A lone cysteine, the only one in our target, acylphosphatase, sits in a loop among the strands and helix that form the site. The binder is an antibody Fv, numbered sequentially along each chain rather than by an antibody scheme.

Target: MSTAGPLKSVDYEVFGRVQGVCFRMYTEGEAKKIGVVGWVKNTSQGTVTGQVQGPEEKVESMKSWLSKIGSPSSRIDRTNFSNEKTISKLEYSNFSIRY

Starting design: VH: QVQLVQSGAEVKKPGASVKVSCKASGYTFTDSYINWMRQAPGQGLEWMGWIIAANRLTTYADKFQGRVTFTLDTSISTAYMELSRLRSDDTAVYYCAREDLMTQYAYIDYWGQGTLVTVSS VL: DVVMTQSPLSLPVTLGQPASISCRSSQSLSKGLARSPLHWYLQKPGQSPQLLIYLASIRFSGVPDRFSGSGSGTDFTLKISRVEAEDVGVYYCMQEMHLPRTFGQGTKLEIK

The two are predicted to dock like this:
Amino acid sequence: MSTAGPLKSVDYEVFGRVQGVCFRMYTEGEAKKIGVVGWVKNTSQGTVTGQVQGPEEKVESMKSWLSKIGSPSSRIDRTNFSNEKTISKLEYSNFSIRY
Amino acid sequence: QVQLVQSGAEVKKPGASVKVSCKASGYTFTDSYINWMRQAPGQGLEWMGWIIAANRLTTYADKFQGRVTFTLDTSISTAYMELSRLRSDDTAVYYCAREDLMTQYAYIDYWGQGTLVTVSS
Amino acid sequence: DVVMTQSPLSLPVTLGQPASISCRSSQSLSKGLARSPLHWYLQKPGQSPQLLIYLASIRFSGVPDRFSGSGSGTDFTLKISRVEAEDVGVYYCMQEMHLPRTFGQGTKLEIK
């Protein structure tokens, strides 16, 4: 279904046991399945951070996954979302794992 | 060159504790996990858990929960594994190994030389 | 725990001949992922393990191209196209998808 809703962009940071449990690889997989673009990386503070962009419905689905599901072996303690805004065009062509 | 150098062999009696050190060099210590594994004589490898060097968060395999403690001294780039209430079946070579947090894909790449811990009555 | 089963457990090989080692996991290592977090290690006699292949098929830096890895799901294979004397040792597969991380029992490669 190609519903043209508004495009959204949101930053995120996931706290908990989220490093060493394939969280970034699962985030990439889920983002591609849902059909959103952006990026994910580990931080030196033990969290996972990134940005998601896409149609509003798909961004909301991805936010739900990032706050409630995660990778099979992860434990999400909380997820912060910030800089949520409407955008006129996608800023990425895919979803990638960053350094 | 990434290098992990472990403390020397230990002989312990049942009920005692052992503390193995693992000194890292050749990379930024706080960019990594330190994983701990062991290998009993004539047997395969067993993962015990990890500690994240940047924030000291630990994950222990359930089998070792309550007996093992991982700690760090970041000022000397050194990780420690302490195993308490030793039993004869804890006799093994204990390894530390690095996993770089900041790469695109994570995997355990460099291992220490191993520390033999012998537990005998 | 995810059980990793290797075969064969003992692998005598003539120098210069190919070798193949199988690793099977009790659970799929591909579910939800583009790449399988399955790695191969070699432990040479008297040494600590060294990484050969990560993510099922990618050679680690400095590993000769005679080593290759393949597979997905539950079935993975390490191949050596032409065995050399320095390849002697015990080969382990290891999965990182599930906690605890687990290794196969090992495959001892010997020259015969």

Every structure and binding outcome here is a computed prediction, with nothing measured at the bench. Each mutant is made from, and compared with, the working design, the best one so far.

## Light-chain R101L

Light-chain R101, in CDR-L3, hydrogen-bonds to the backbone of target G20. In your view, does R101L make the binder stick better?

Prediction: No, it makes binding worse. The mutant cannot be placed on the target with confidence, so we have no new contacts to read and the cause stays uncertain. We keep arginine.

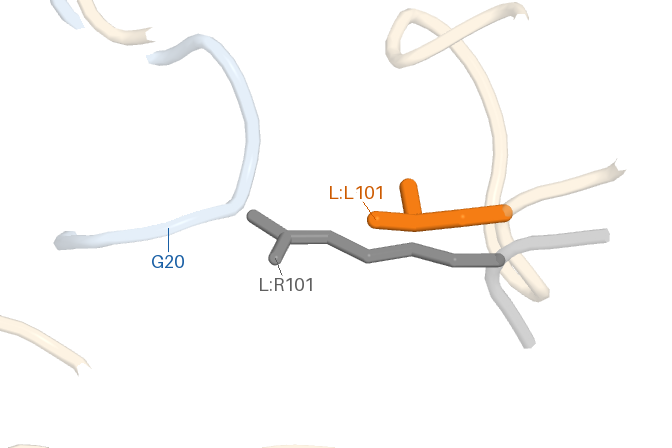
Light-chain R101L beside target G20, with the old side chain gray, the new one orange and the target blue. Only one of the repeated predictions is pictured each time, with dashes for its possible hydrogen bonds; the text goes by what most predictions agree on, which may be fewer bonds.

## Heavy-chain I52N

Heavy-chain I52, in CDR-H2, only grazes target Q19. What does I52N do to the strength of the complex?

Prediction: It strengthens it. The asparagine hydrogen-bonds to Q19, and pairing amide with amide probably explains the gain. Heavy-chain W50 and L57 also settle against target R17, and heavy-chain M102 against target N42. In exchange, heavy-chain Y33 and N55 lose hydrogen bonds to the backbone of target G20 and Q45 respectively, and light-chain L99 leaves target V21. I52N joins the working design.

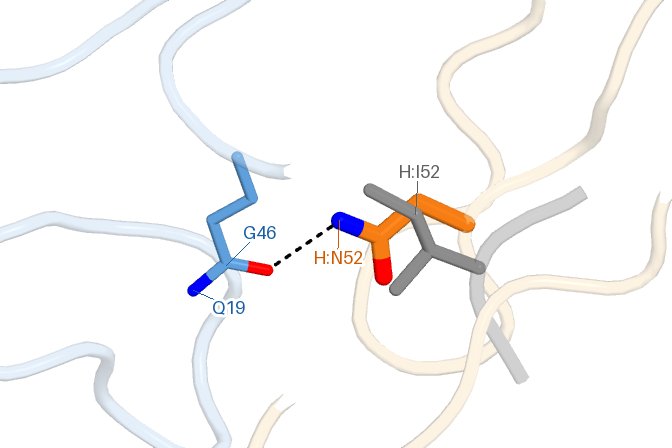
Heavy-chain I52N with target Q19 and G46.

## Light-chain G32M

Light-chain G32, in CDR-L1, brushes Y26 and G29 on the target helix. Would you say G32M pushes affinity up or down?

Prediction: Neither direction, it seems. Methionine only skims target G29, E30 and K33, apparently burying too little surface to matter. Glycine stays.

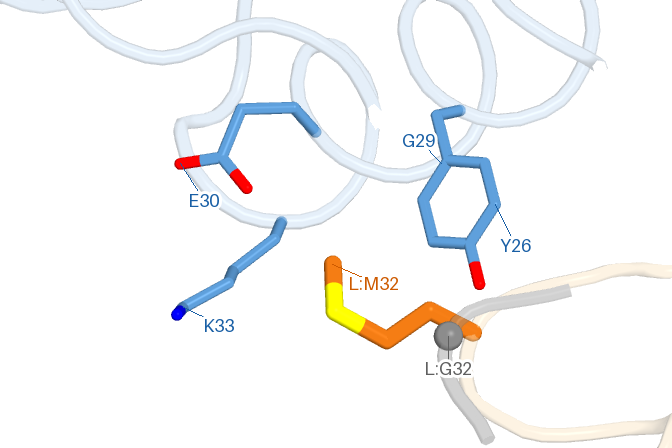
Light-chain G32M with target Y26, G29, E30 and K33.

## Heavy-chain A106D

Heavy-chain A106, in CDR-H3, makes faint contact with R24 on the target helix. What is the likely effect of A106D?

Prediction: Likely a large gain in binding. Aspartate forms a salt bridge with R24. Its carboxylate offers the positive arginine a partner that a methyl group cannot, and with no other contacts changing, this is the probable cause. We carry A106D forward.

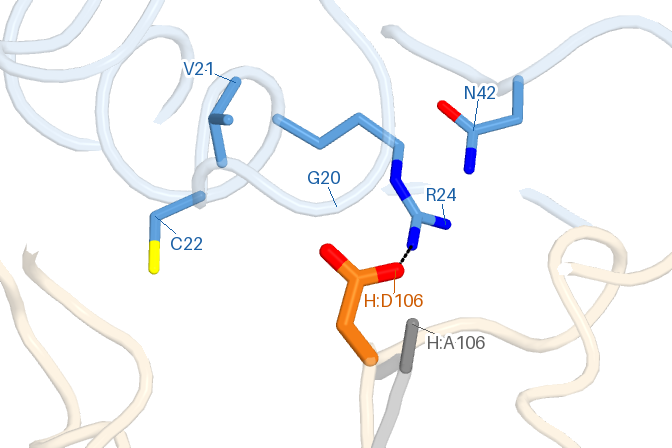
Heavy-chain A106D among target G20, V21, C22, R24 and N42.

## Heavy-chain M102T

Heavy-chain M102, in CDR-H3, lies along target N42, T43 and S44. Does M102T weaken or strengthen binding?

Prediction: It weakens it. Threonine gives up that packing for a glancing contact with target Y99, and heavy-chain Q104 stops resting on that tyrosine. The short, branched side chain presumably lacks methionine's reach, so methionine remains.

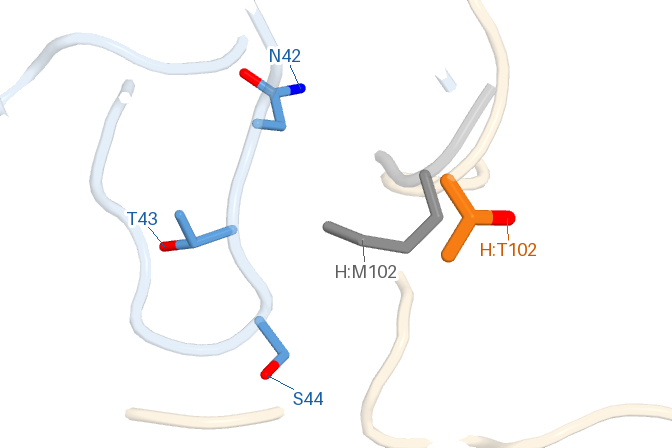
Heavy-chain M102T beside target N42, T43 and S44.

## Heavy-chain T103V

Heavy-chain T103, in CDR-H3, hydrogen-bonds through its backbone to target R24. How would you judge the effect of T103V on affinity?

Prediction: There is no discernible effect. Valine makes the same backbone bond and has nearly the same shape, which suggests that threonine's hydroxyl contributes little. The working design is unchanged.

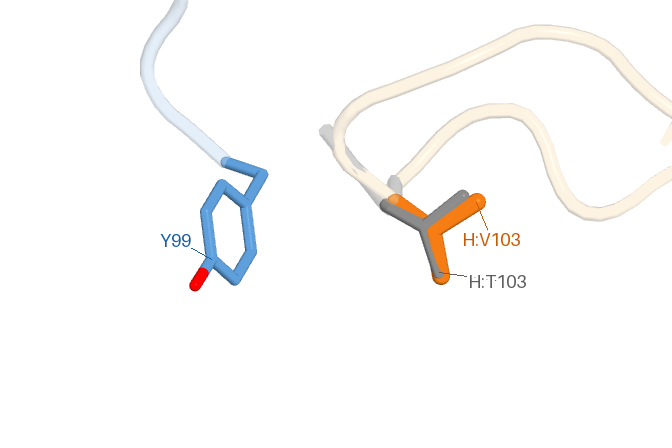
Heavy-chain T103V with target Y99.

## Heavy-chain N55F

Heavy-chain N55, in CDR-H2, now only brushes target Q45 and G46. Do you think N55F makes the binder hold on better?

Prediction: No, binding gets worse. The ring does lie against target S44, Q45 and G46, but heavy-chain N52 loses its hydrogen bond to target Q19, and heavy-chain Y33 its packing on target G20. Fitting in the bulk may cost more than the new contacts repay. We keep asparagine.

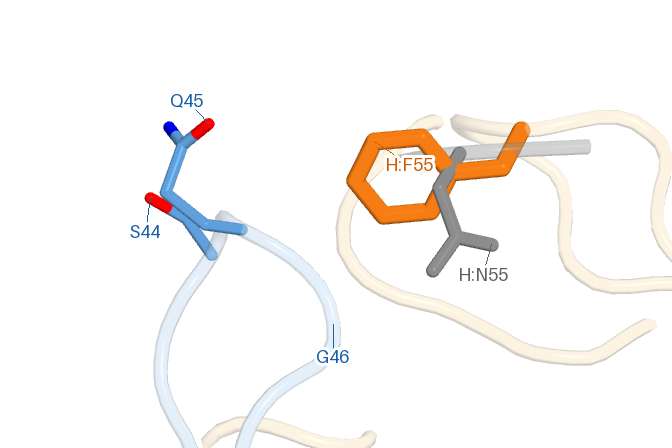
Heavy-chain N55F alongside target S44, Q45 and G46.

## Light-chain R35K

Light-chain R35, in CDR-L1, just reaches target M25. What does R35K do to the strength of the complex?

Prediction: Nothing notable. Lysine keeps both the positive charge and the slight contact with M25, so the target probably sees little difference. Arginine stays.

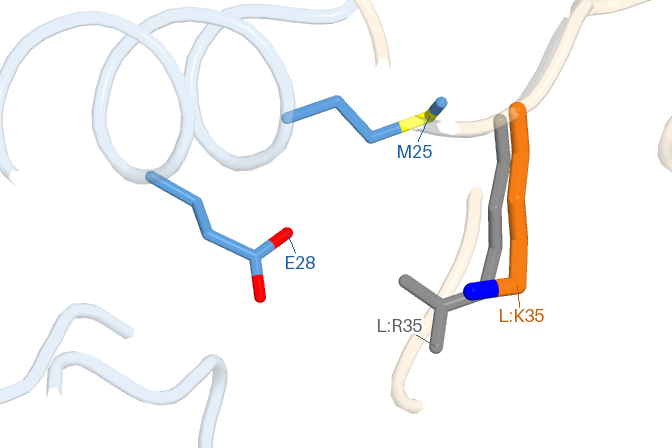
Light-chain R35K with target M25 and E28.

## Heavy-chain Y105R

Heavy-chain Y105, in CDR-H3, rests on target M25 and I97. In your opinion, does Y105R push affinity up or down?

Prediction: Down, and by a lot. Arginine merely grazes target R24 and Y99, and the backbone of heavy-chain Q104 loses a hydrogen bond to R24. The likely trouble is twofold: a hydrophobic patch loses its aromatic cover, and a positive charge arrives beside another. We retain tyrosine.

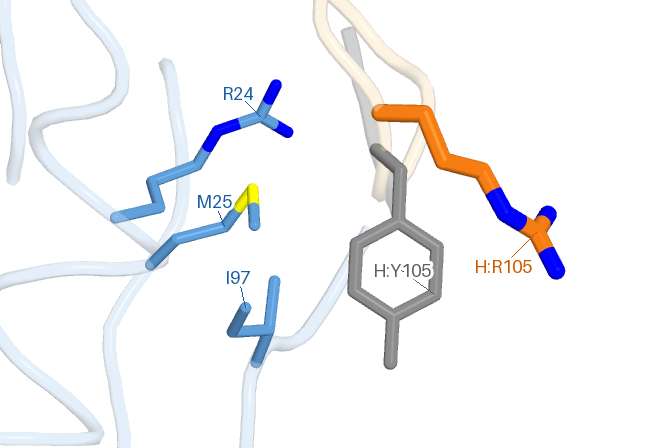
Heavy-chain Y105R with target R24, M25 and I97.

## Heavy-chain Y33L

Heavy-chain Y33, in CDR-H1, presses against target Q19 and G20 and hydrogen-bonds to the Q19 backbone. What is Y33L likely to do?

Prediction: It likely brings a large gain in binding. Yet leucine loses the hydrogen bond and hardly meets either residue, so the contacts do not explain the result. Perhaps the ring crowds this loop, but that is conjecture. Y33L enters the working design.

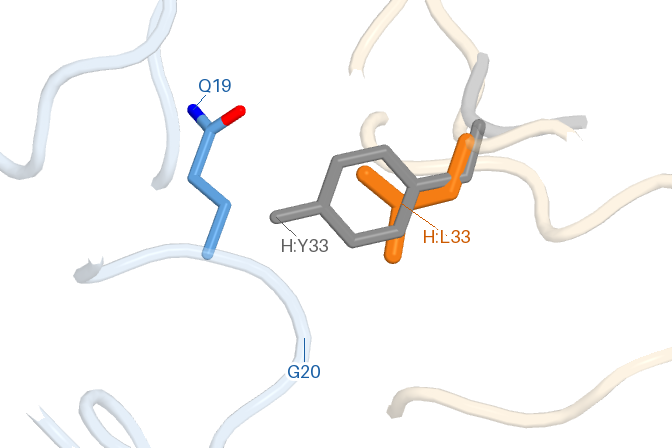
Heavy-chain Y33L beside target Q19 and G20.

## Light-chain A34L

Light-chain A34, in CDR-L1, has no lasting contact with the target. Does A34L weaken or strengthen binding?

Prediction: Neither; it holds steady. Leucine reaches target E28 and K32, while light-chain L99 comes away from target R17. The changes may cancel, or a hydrophobic group may simply earn little against charged residues. Alanine remains.

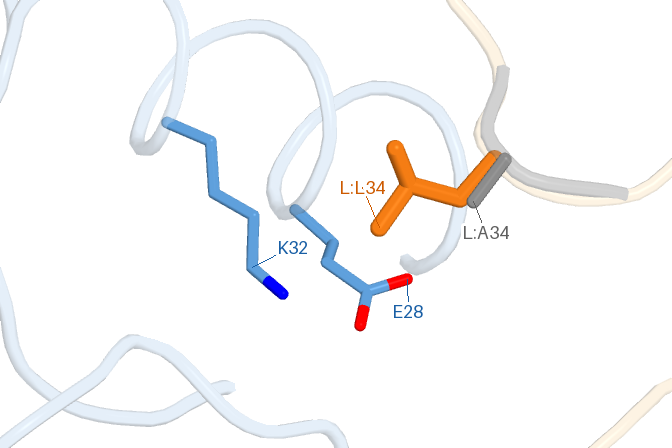
Light-chain A34L with target E28 and K32.

## Light-chain G32H

Light-chain G32 still sits lightly against target Y26 and G29. How would you assess the effect of G32H on affinity?

Prediction: No effect can be discerned. Histidine makes the same faint contacts. Taken with methionine, this suggests an edge position with room for a side chain but little for it to grip. We keep glycine.

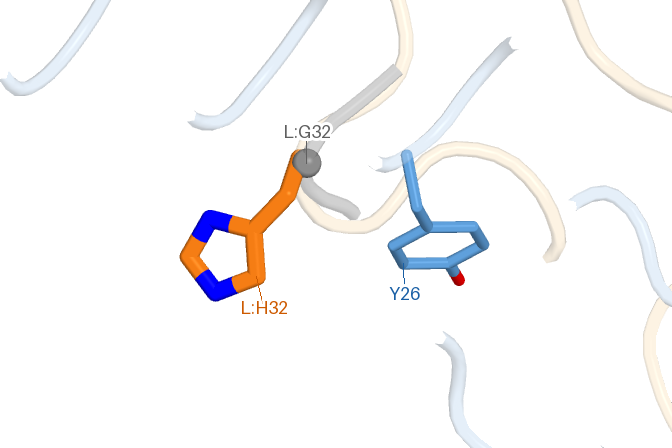
Light-chain G32H beside target Y26.

## Heavy-chain T30H

Heavy-chain T30, in CDR-H1, skims target S44. Would you expect T30H to make the binder stick better?

Prediction: No, binding stays roughly where it is. Histidine touches S44 just as lightly, so this position also seems peripheral. Threonine stays.

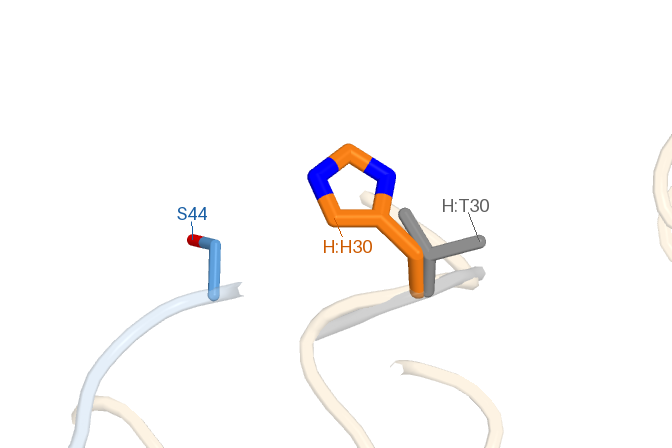
Heavy-chain T30H near target S44.

## Light-chain L99D

Light-chain L99, in CDR-L3, leans on target R17 and S73, and its backbone hydrogen-bonds to S73. What does L99D do to the strength of the complex?

Prediction: Nothing of note. Aspartate hydrogen-bonds to S73 but gives up the packing and forms no salt bridge with R17. Heavy-chain W50 and Q104 gain hydrogen bonds to the backbone of target G20 and I97 respectively, and light-chain P37 meets target M25, while heavy-chain A54 leaves target Q45 and heavy-chain T59 leaves R17. Gains and losses plausibly balance, and we keep leucine.

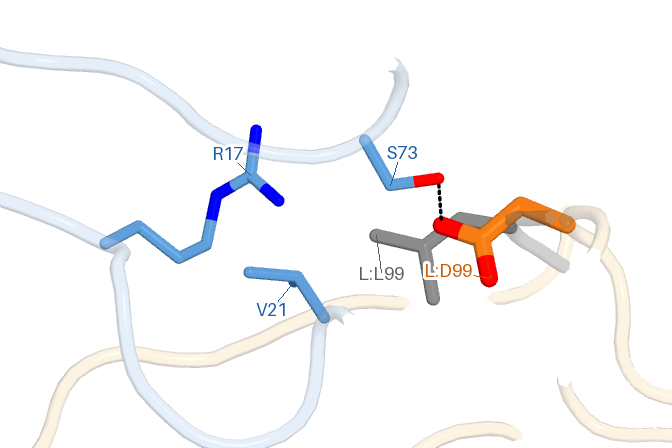
Light-chain L99D with target R17, V21 and S73.

## Light-chain R101S

Light-chain R101 still hydrogen-bonds to the backbone of target G20. Which way do you think R101S moves affinity?

Prediction: Neither way, it appears. Serine makes no consistent target contact. Light-chain P37 gains packing on target M25, while heavy-chain A54 leaves target Q45, and heavy-chain T59 and light-chain L99 leave target R17. The bond to G20 seems dispensable in this working design, though arginine stays.

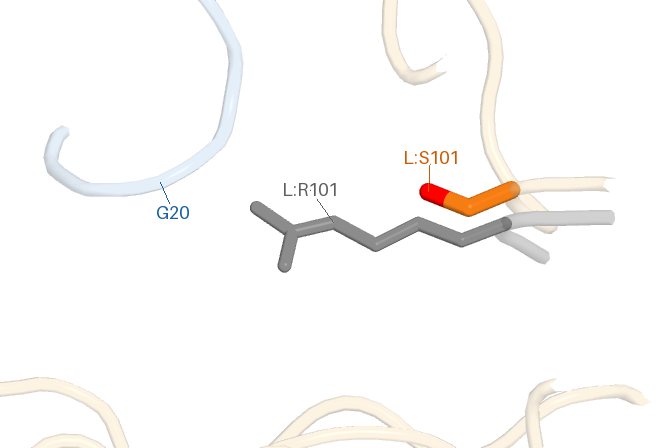
Light-chain R101S with target G20.

## Light-chain R101Q

Start again from light-chain R101 and its bond to the target G20 backbone. What is the likely effect of R101Q?

Prediction: Likely no real change. Glutamine only grazes G20, but heavy-chain D106 now packs there and hydrogen-bonds to the backbone of target C22, perhaps compensating. The position may prefer polar residues, although leucine's poorer result comes from the starting design, so the backgrounds differ. We retain arginine.

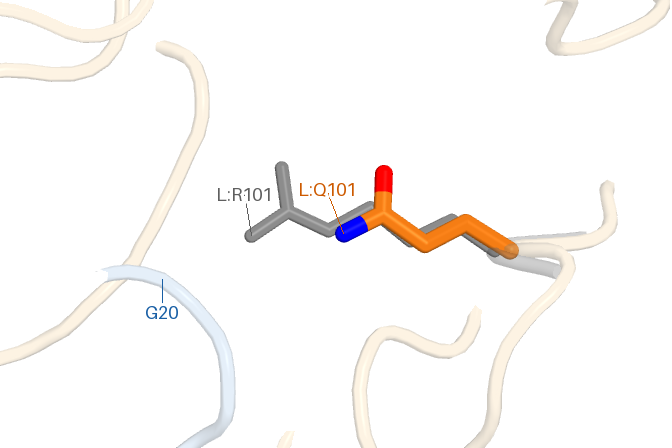
Light-chain R101Q near target G20.

## Heavy-chain L57I

Heavy-chain L57, in CDR-H2, lies against R17 on a target strand. Does L57I weaken or strengthen binding?

Prediction: Neither; it is steady. Isoleucine covers target G16 as well as R17, and heavy-chain Q104 gains a hydrogen bond to the backbone of target I97, while heavy-chain T59 and light-chain L99 lose their packing on R17. This looks like an even trade between similar side chains, and leucine stays.

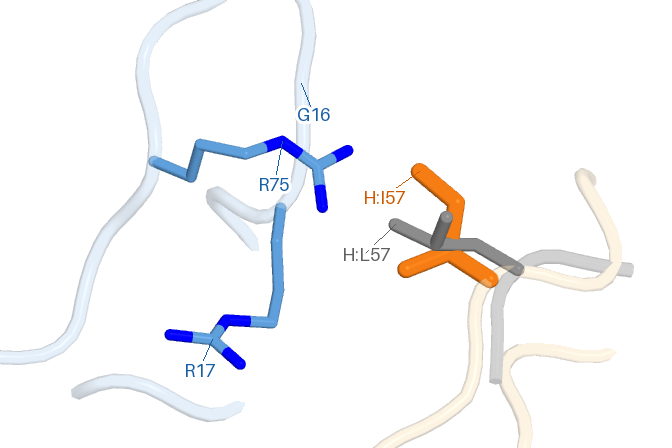
Heavy-chain L57I with target G16, R17 and R75.

## What the target wants

The best design of the series carries heavy-chain Y33L, I52N and A106D, and its predicted binding is far better than that of the start, with a confidently modelled interface.

Final design: VH: QVQLVQSGAEVKKPGASVKVSCKASGYTFTDSLINWMRQAPGQGLEWMGWINAANRLTTYADKFQGRVTFTLDTSISTAYMELSRLRSDDTAVYYCAREDLMTQYDYIDYWGQGTLVTVSS VL: DVVMTQSPLSLPVTLGQPASISCRSSQSLSKGLARSPLHWYLQKPGQSPQLLIYLASIRFSGVPDRFSGSGSGTDFTLKISRVEAEDVGVYYCMQEMHLPRTFGQGTKLEIK

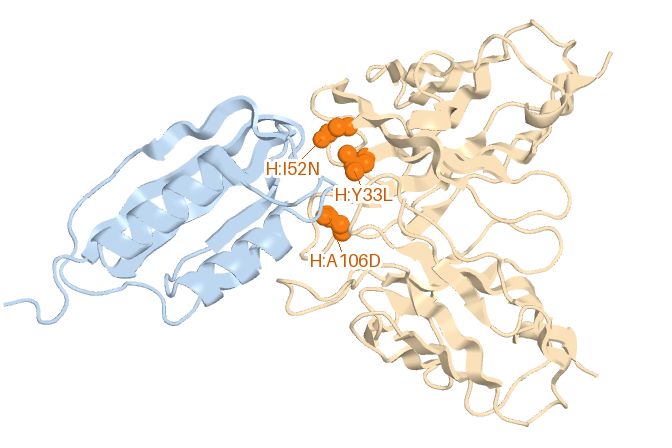
The whole final complex, with the target pale blue, the binder pale orange and side chains that differ from the start as orange spheres.

The predictions favor an interface built around CDR-H3. Heavy-chain D106 supplies a negative charge for target R24, heavy-chain Y105 an aromatic ring for target M25 and I97, and heavy-chain M102 a long, flexible side chain for target N42 and T43. Near target Q19, they favor a small hydrogen-bonding amide at heavy-chain 52 and, for unclear reasons, leucine over tyrosine at heavy-chain 33.

Around this core, heavy-chain W50, L57 and T59 cover target R17, and light-chain L33 and L55 rest on the target helix, though of these only heavy-chain 57 is varied. The mutations tried there, at heavy-chain 30 and 103, and at light-chain 32, 34, 35 and 99 leave predicted binding about level, as do serine and glutamine at light-chain 101.

The predictions disfavor arginine at heavy-chain 105, short threonine at heavy-chain 102, bulky phenylalanine at heavy-chain 55 and, at least in the starting design, leucine at light-chain 101.